# Mutating a minibinder against ribosomal protein bL21

The target was large ribosomal subunit protein bL21 from the Parcubacteria group.

Target sequence: MDFAIIQTYGKQYTVAEGDVIKLSVRMEENSKTMNFDEVLLVHKDGKTVVGKPFISNASVAGEVVDQGRDRKIIIFKYKPKKRYRVTRGHRQDFARVKIGKITA

Starting binder sequence: GKRPKLSLTRKKDGTVSVYADGEKVMTFNPKKDKGYKHLKKDGKFFSVMYDPENDIYFLFQTDKKYAVVLELDKNMKVLKVQEVDLSEDQ

Co-folded model of the target and the binder:
């Protein structure tokens, strides 16, 4: 089985074709593809290559299959009472990416 | 592909456990198990991969100074070790 270890957005992921990974990233609308060129390790055709730190000419294809944003805003206001709670939601945008071809 | 979801945990004493679909499939301690001496107790990134076609586990550890890959069979026997010195500038 072919697999790779990639670095993206400050994190490292062990991926094989068909895997879905979740990235804390905002994608442009209509963005459908990603390419991961910071590849730390490739295991392909029974051979394992380790980068120093990245493998030259290696890449991993990705397809954005889902994206979203968790946003919660909870506002409690009571005119006769001083109970007051405001939650400011900095929620992380995310994208789920299906891993495609590993090229090395 | 339908392969198990793997995860890895580390304790402060150096004990490493590998889980497949939530079930523990391996446990070892690099400080006690001589075959695992190439792994660092405090390695910043430590991951695992399983190749079901060959029934081989891959342990990968890296930080700014090194990368280590171990290939293991299902009985935790170390089949191959690769070490890379990353202490030079990138």
């Amino acid at each position: 089985m072919d697999f790779a270890i990639i670095q993206t957005y400050g994190k490292q992921y062990t991926v094989a074709e068909g895997d879905v990974i979740k990235l804390s990233v905002r994608m442009e609308e209509n963005s459908k593809t990603m390419n991961f060129d910071e590849v730390l390790l490739v295991h392909k055709d029974g051979k394992t290559v380790v980068g120093k730190p990245f493998i030259s000419n290696a890449s991993v294809a990705g397809e954005v299959v889902d994206q979203g944003r968790d946003r919660k805003i909870i506002i409690f206001k009571y005119k006769p009472k001083k109970r007051y709670r405001v939650t400011r939601g900095h929620r992380q945008d995310f994208a789920r990416v299906k891993i495609g071809k590993i090229t090395a | 592909g339908k392969r198990p979801k793997l995860s890895l945990t580390r304790k402060k004493d150096g004990t490493v456990s590998v889980y497949a679909d939530g079930e523990k499939v391996m446990t070892f301690n690099p400080k006690k198990d001589k075959g695992y001496k190439h792994l660092k107790k405090d390695g910043k990134f430590f991951s695992v991969m399983y190749d079901p076609e060959n029934d081989i586990y891959f342990l990968f550890q890296t930080d700014k100074k090194y990368a280590v890959v171990l290939e293991l069979d299902k009985n935790m026997k170390v089949l191959k070790v690769q070490e890379v010195d990353l202490s030079e500038d990138q």

Nothing here was measured; all structures and outcomes are computed predictions.

## 1. V84->I and L86->R

Binder V84 lay against target V50 and K52, and binder loop residue L86 against target K52 and P53. Mutating both was predicted to impair binding. I84 kept the same partners, while R86 hydrogen-bonded to the backbone of target G51 and P53 but left K52. Bonds to the target backbone at M1 and T48 disappeared elsewhere, possibly outweighing that gain.

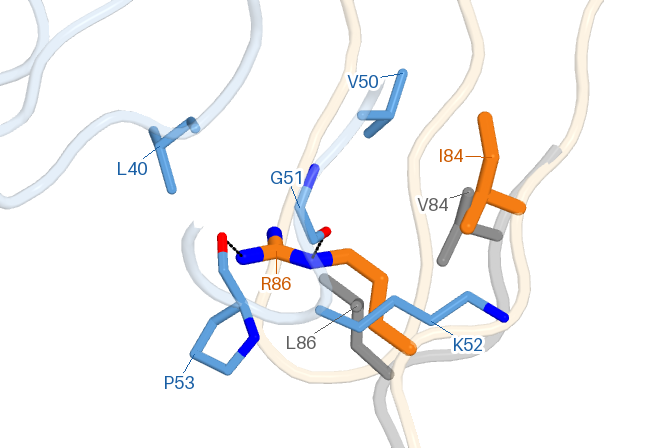
L86->R and V84->I near target V50 to P53, with old side chains gray, new ones orange and target residues blue. The close-ups each come from a single predicted structure, whose polar contacts are dashed; the description keeps to bonds found in a majority of the models.

## 2. K40->Y and L86->F

Binder K40, on strand 4, had no stable partner, and L86 touched target K52 and P53. This candidate was predicted to improve binding and became the parent sequence. F86 covered the same residues, Y40 found no lasting contact, and binder S47 gained a hydrogen bond to target Q12. An aromatic ring may suit the proline surface, though neither mutation was tested alone.

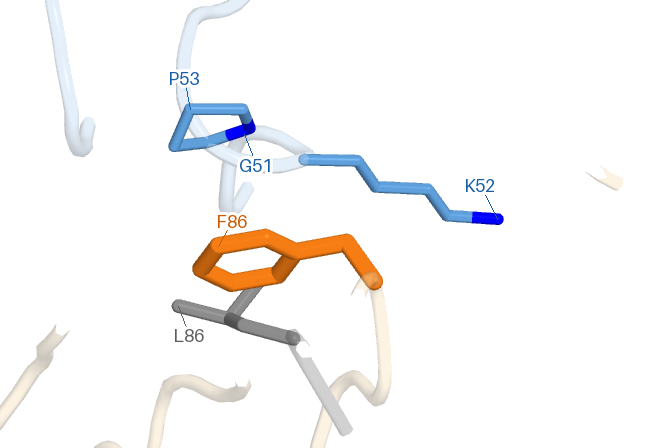
L86->F beside target G51, K52 and P53.

## 3. F60->Y, T62->L and S87->T

On binder strand 6, F60 contacted target I5, L40 and L41, and T62 met target L40; binder loop residue S87 had no regular contact. The mutations were predicted to be helpful and were all carried forward. The binder shifted, placing Y60 on target I5 and L41, and L62 on target Q12. Binder R3 lost its salt bridge to target D19, while binder Y36 reached target M1, T14 and V15. Recruiting strand 4 probably contributed to the gain.

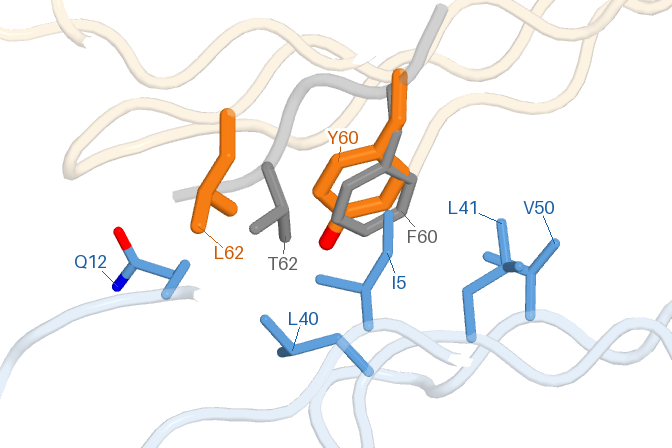
F60->Y and T62->L among target I5, Q12, L40 and L41.

## 4. F45->M and V69->T

Binder F45, on strand 5, rested on target I5, Q12 and Y13, and V69, on strand 7, touched target L41 and V50. The pair was predicted to be harmful. M45 retained only target Q12 and T69 only target V50, suggesting that hydrophobic coverage had thinned.

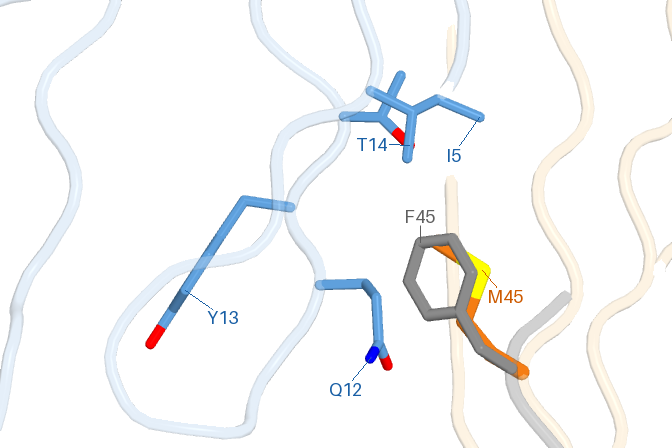
F45->M with target I5, Q12, Y13 and T14.

## 5. G35->V and Y36->D

Binder G35 grazed target M1, while Y36 contacted target M1, T14, V15 and D19, hydrogen-bonding to D19 and the T14 backbone. This candidate was predicted to impair binding severely. V35 had no stable contact, D36 sat near the negatively charged target D19, and binder H38 lost its hold on target Y13 and T14. Charge repulsion and loss of the ring were plausible causes.

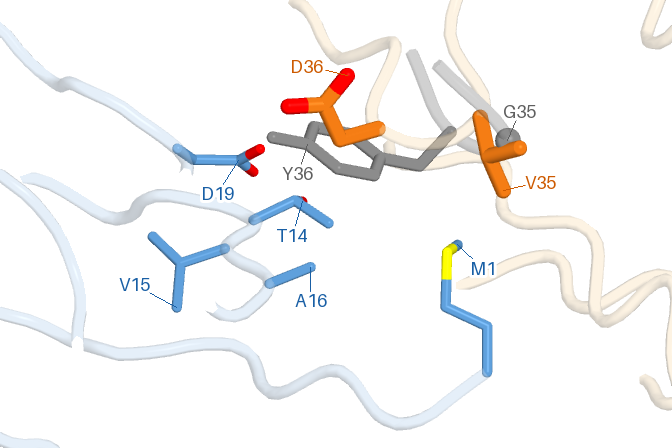
Y36->D and G35->V near target M1, T14, V15 and D19.

## 6. A67->H and K77->N

Neither A67, on binder strand 7, nor K77, in a binder loop, consistently reached the target. Replacing them was predicted to improve binding, and both mutations entered the parent sequence. H67 nestled against target L40, V50, G51 and P53 and hydrogen-bonded to the G51 backbone, while binder Q82 bonded to the target T48 backbone. Since N77 made no steady contact, histidine filling space beyond alanine's reach was the likelier explanation.

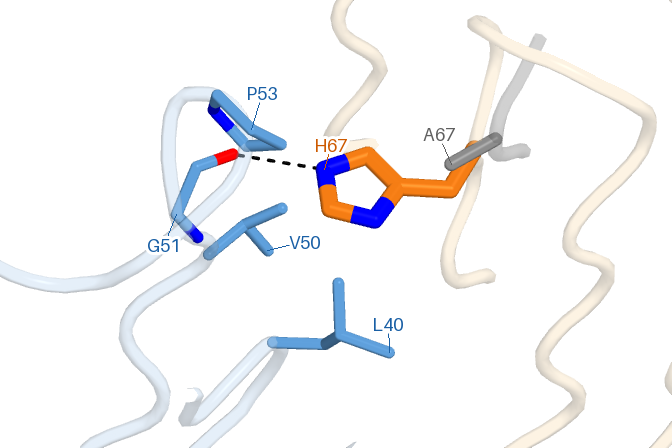
A67->H with target L40, V50, G51 and P53.

## 7. H38->K, K44->V and V84->N

Binder H38 lay against target Y13 and hydrogen-bonded to T14, binder K44 had no regular partner, and binder V84 touched target K52. The combination was predicted to be very harmful. N84 bonded to the target G51 backbone, but K38 and V44 had no lasting contacts, and the binder moved. Flexible lysine probably could not reproduce histidine's bonding geometry.

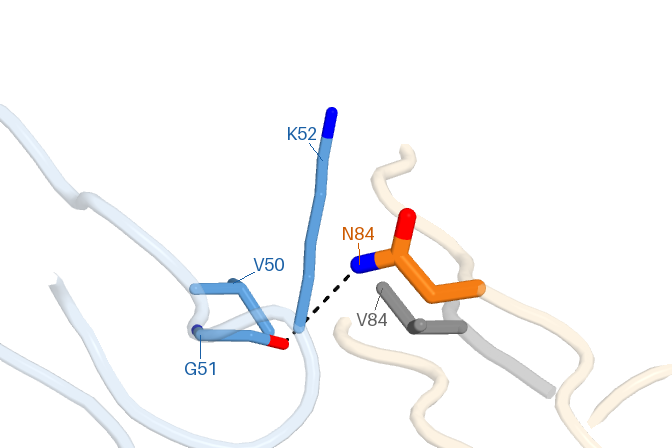
V84->N next to target V50, G51 and K52.

## 8. Y36->M and D51->T

Binder Y36 hydrogen-bonded to target T14 and D19, and D51, on binder strand 5, to target H43 and the M1 backbone. These mutations were predicted to impair binding greatly. No reliable placement of the binder emerged, so new contacts could not be assigned. Removing polar anchors from neighboring strands may have left its position poorly defined.

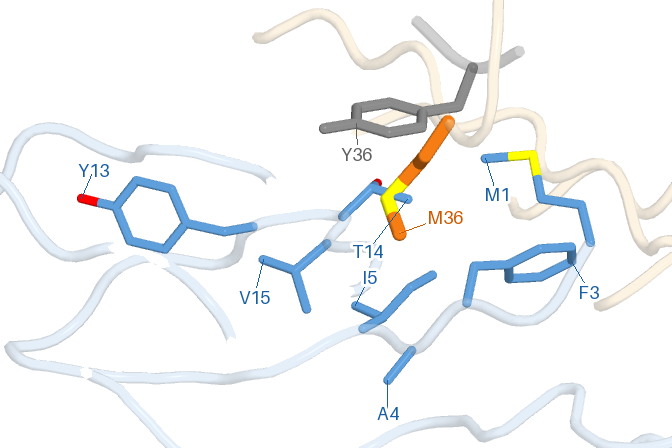
Y36->M, with the variant laid onto the earlier design's pose, near target M1, F3, Y13 and T14.

## 9. K34->P and F45->P

Binder loop residue K34 formed a salt bridge with target D19, and binder F45 covered target I5, Q12 and Y13. The prolines were predicted to be highly harmful. Neither held a target contact, and the binder shifted, pulling its Y36 off target M1 and T14. Proline lacks a backbone NH, so it may also have disturbed strand 5.

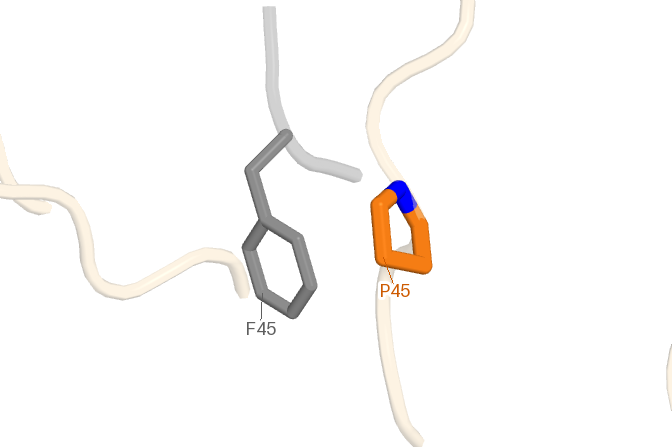
F45->P, with the old binder laid onto the new pose and no target residue close enough to draw.

## 10. Y36->L and F45->W

Binder Y36 spanned target M1, T14 and D19, while binder F45 sat on target I5, Q12 and Y13. This candidate was predicted to impair binding sharply. In the altered pose, neither new residue engaged the target, and binder H38 came off target Y13. Leucine lacks tyrosine's hydroxyl, and tryptophan may have been too bulky.

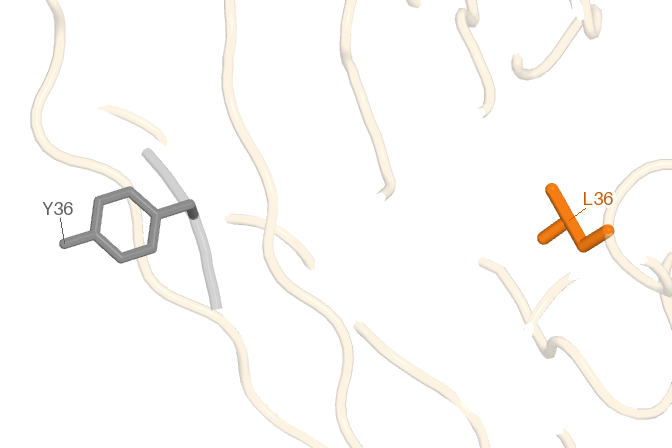
Y36->L, with the old binder overlaid on the new pose and no target residue within drawing range.

## 11. K34->Y and H67->D

Binder K34 paired with target D19, and binder H67 lay among target L40, V50, G51 and P53. Changing both was predicted to be very harmful. Y34 touched target M1 and hydrogen-bonded to D19, but D67 only brushed target V50 and G51. A short, charged side chain was probably a poor match for that largely nonpolar patch.

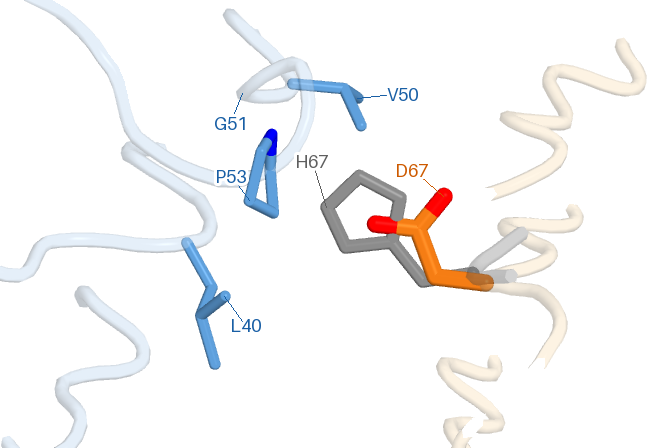
H67->D beside target L40, V50, G51 and P53.

## 12. F58->Q and F86->N

Binder F58, on strand 6, contacted target F3, H43 and T48, and binder F86 covered target P53. The substitutions were predicted to impair binding heavily. Q58 offered only a hydrogen bond to target T48, and N86 scarcely reached target K52 and P53. The amides apparently could not replace the rings' broad nonpolar surfaces.

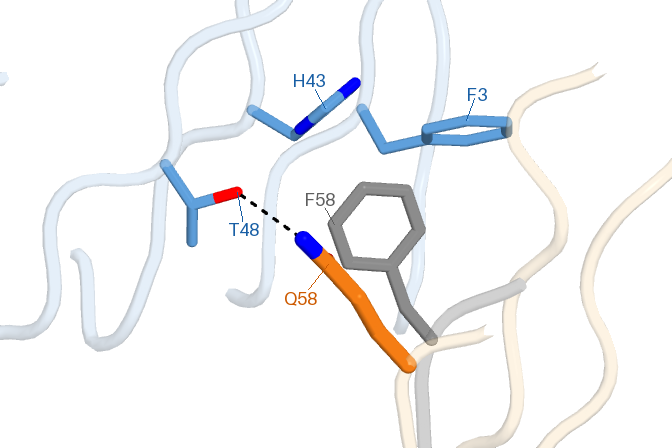
F58->Q with target F3, H43 and T48.

## 13. G35->D, D51->L and Y60->W

In the parent sequence, G35 skimmed target M1, D51 bonded to target M1 and H43, and Y60 met target I5 and L41. Together the mutations were predicted to be strongly harmful. D35 had no stable partner, L51 touched target M1, F3 and H43 without hydrogen bonds, and W60 traded target L41 for T14. Binder K34 and Y36 also lost contacts, so the damage may have had several sources.

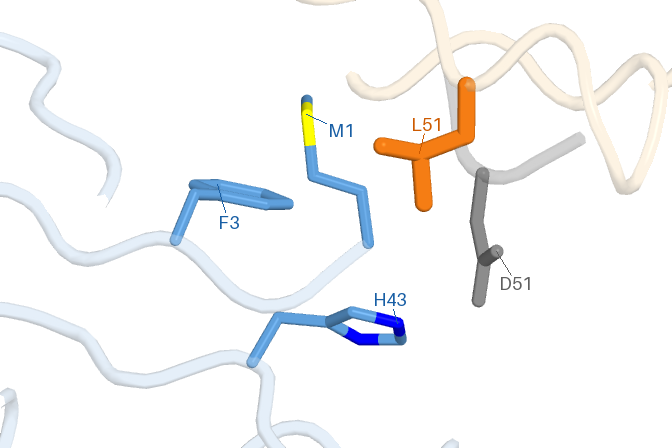
D51->L near target M1, F3 and H43.

## 14. H38->F and D51->E

Binder H38 touched target Y13 and hydrogen-bonded to T14, while binder D51 bonded to target M1 and H43. This pair was predicted to impair binding. F38 still lay against target Y13 and T14 but made no hydrogen bonds, and E51 only grazed its partners. Preserving a ring without the polar interactions seemed insufficient.

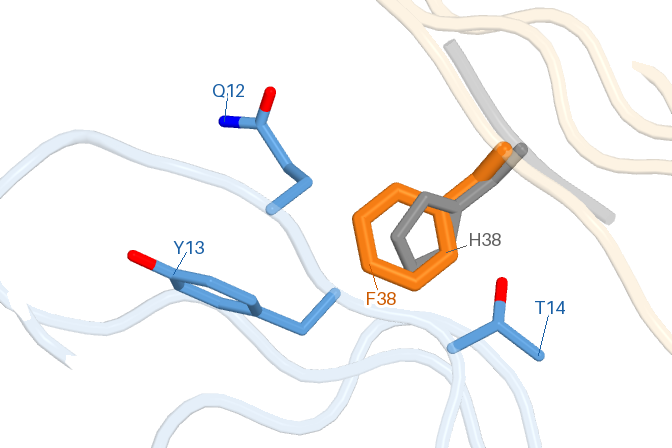
H38->F alongside target Q12, Y13 and T14.

## 15. Y36->W and Y60->L

Binder Y36 engaged target M1, T14 and D19, and binder Y60 bridged target I5 and L41. The candidate was predicted to be severely harmful. W36 made no lasting contact, L60 kept only target I5, and binder K34 and H38 lost interactions. Tryptophan may not have fitted tyrosine's site, and leucine was perhaps too short.

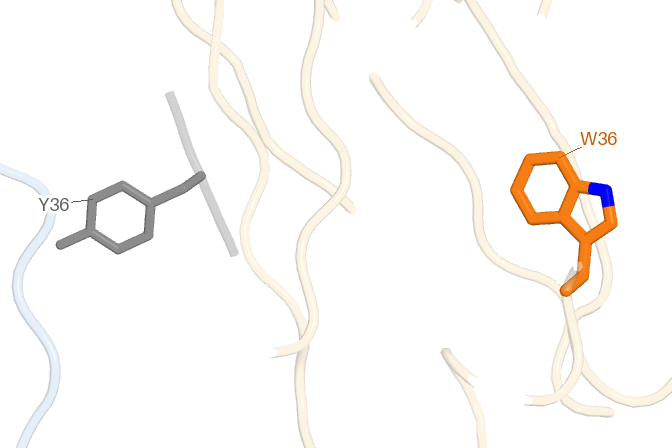
Y36->W, with the old binder laid onto the new pose and no target residue near enough to show.

## 16. Y60->V and H67->V

Binder Y60 rested on target I5 and L41, and binder H67 on target L40, V50, G51 and P53. The valines were predicted to impair binding greatly. V60 retained just target I5 and V67 just target V50, while the binder moved and lost contacts through its K34 and Y36. The smaller side chains probably left the interface underfilled.

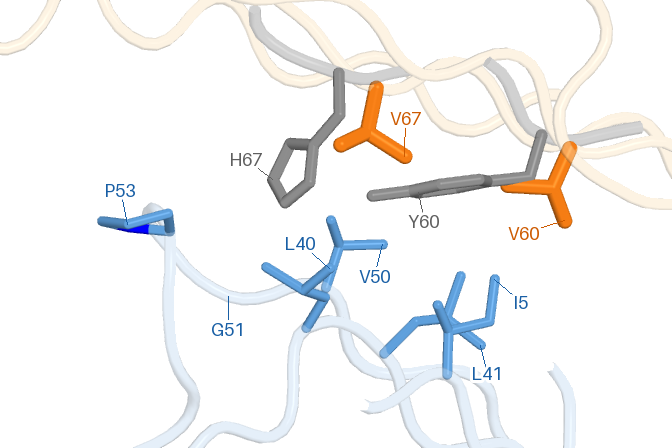
H67->V and Y60->V among target I5, L40, L41, V50 and P53.

## 17. F58->Y and F86->L

Binder F58 touched target F3, H43 and T48, and binder F86 touched target P53. These mutations were predicted to be harmful. Y58 kept target F3 and H43 but lost T48, while L86 still met target P53. The modest contact changes did not clearly explain the result.

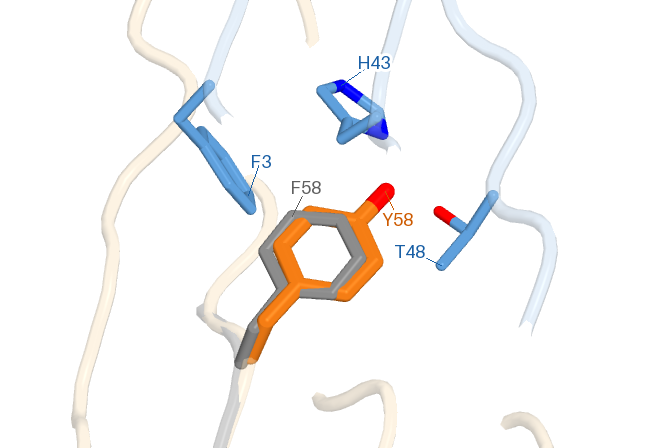
F58->Y beside target F3, H43 and T48.

## 18. D51->E and V69->M

Binder D51 hydrogen-bonded to target M1 and H43, and binder V69 contacted target L41. Lengthening both was predicted to impair binding severely. E51 made only glancing contact, M69 switched to target V50, and binder H67 no longer pressed against target G51. Because glutamate preserved the charge, side-chain length appeared to matter at position 51, though M69 may have shared the blame.

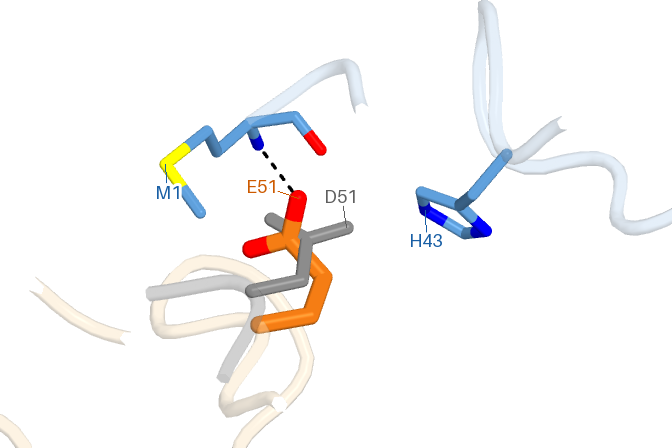
D51->E with target M1 and H43.

## 19. H38->N and Y40->K

Binder H38 engaged target Y13 and T14, and binder Y40 by now hydrogen-bonded to the backbone and side chain of target Q12. This candidate was predicted to be very harmful. Neither replacement held a contact, the pose changed, and binder K34 and Y36 lost interactions. The residues along strand 4 seemed to depend on one another.

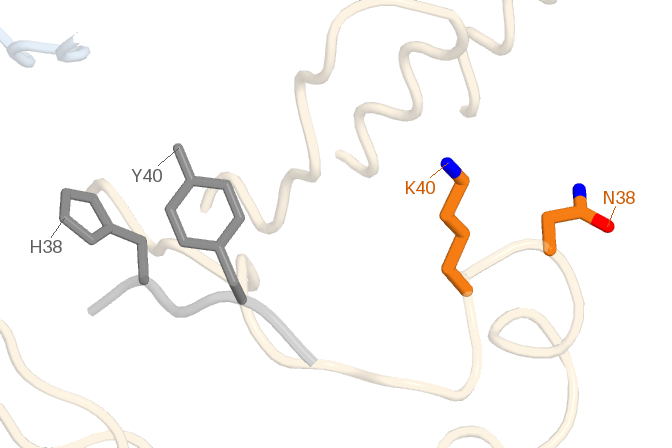
H38->N and Y40->K, with the old binder overlaid on the new pose and no target residue close enough to draw.

## What the predictions favored

Candidate 6 was the best overall, carrying K40->Y, F60->Y, T62->L, A67->H, K77->N, L86->F and S87->T. Together these were predicted to improve binding greatly over the start, with a confidently modelled interface.

Final binder sequence: GKRPKLSLTRKKDGTVSVYADGEKVMTFNPKKDKGYKHLYKDGKFFSVMYDPENDIYFLYQLDKKYHVVLELDKNMNVLKVQEVDFTEDQ

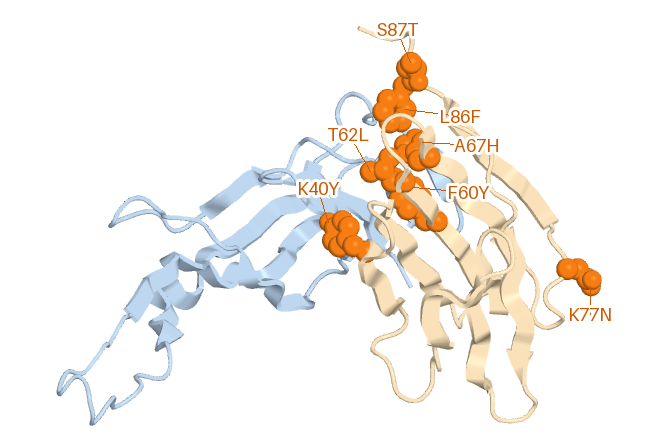
The whole final complex, with the target pale blue, the binder pale orange and side chains that differ from the start as orange spheres.

Along target Q12 to T14, the predictions favored rings that can also hydrogen-bond: binder Y36, H38 and Y40. Target D19 was served by binder Y36 and the positive K34, while the short aspartate at binder position 51 suited target H43 and the M1 backbone.

The nonpolar surface around target F3, I5 and L41 favored binder F45, F58 and Y60, supported by M49 and a compact V69. Near target V50 to P53, the preferred binder had histidine at 67, combining bulk with a backbone hydrogen bond, and phenylalanine at 86.

Since mutations always came in groups, individual preferences remain inferences. With that caveat, the predictions argued against negative charge at binder positions 36 and 67, proline in strand 5, lengthening D51, and replacing interface rings with either smaller side chains or tryptophan. Many of the poorest candidates lost contacts at binder K34, Y36 or H38, even when mutated elsewhere, so the predictions favored keeping that edge seated against target T14 and D19.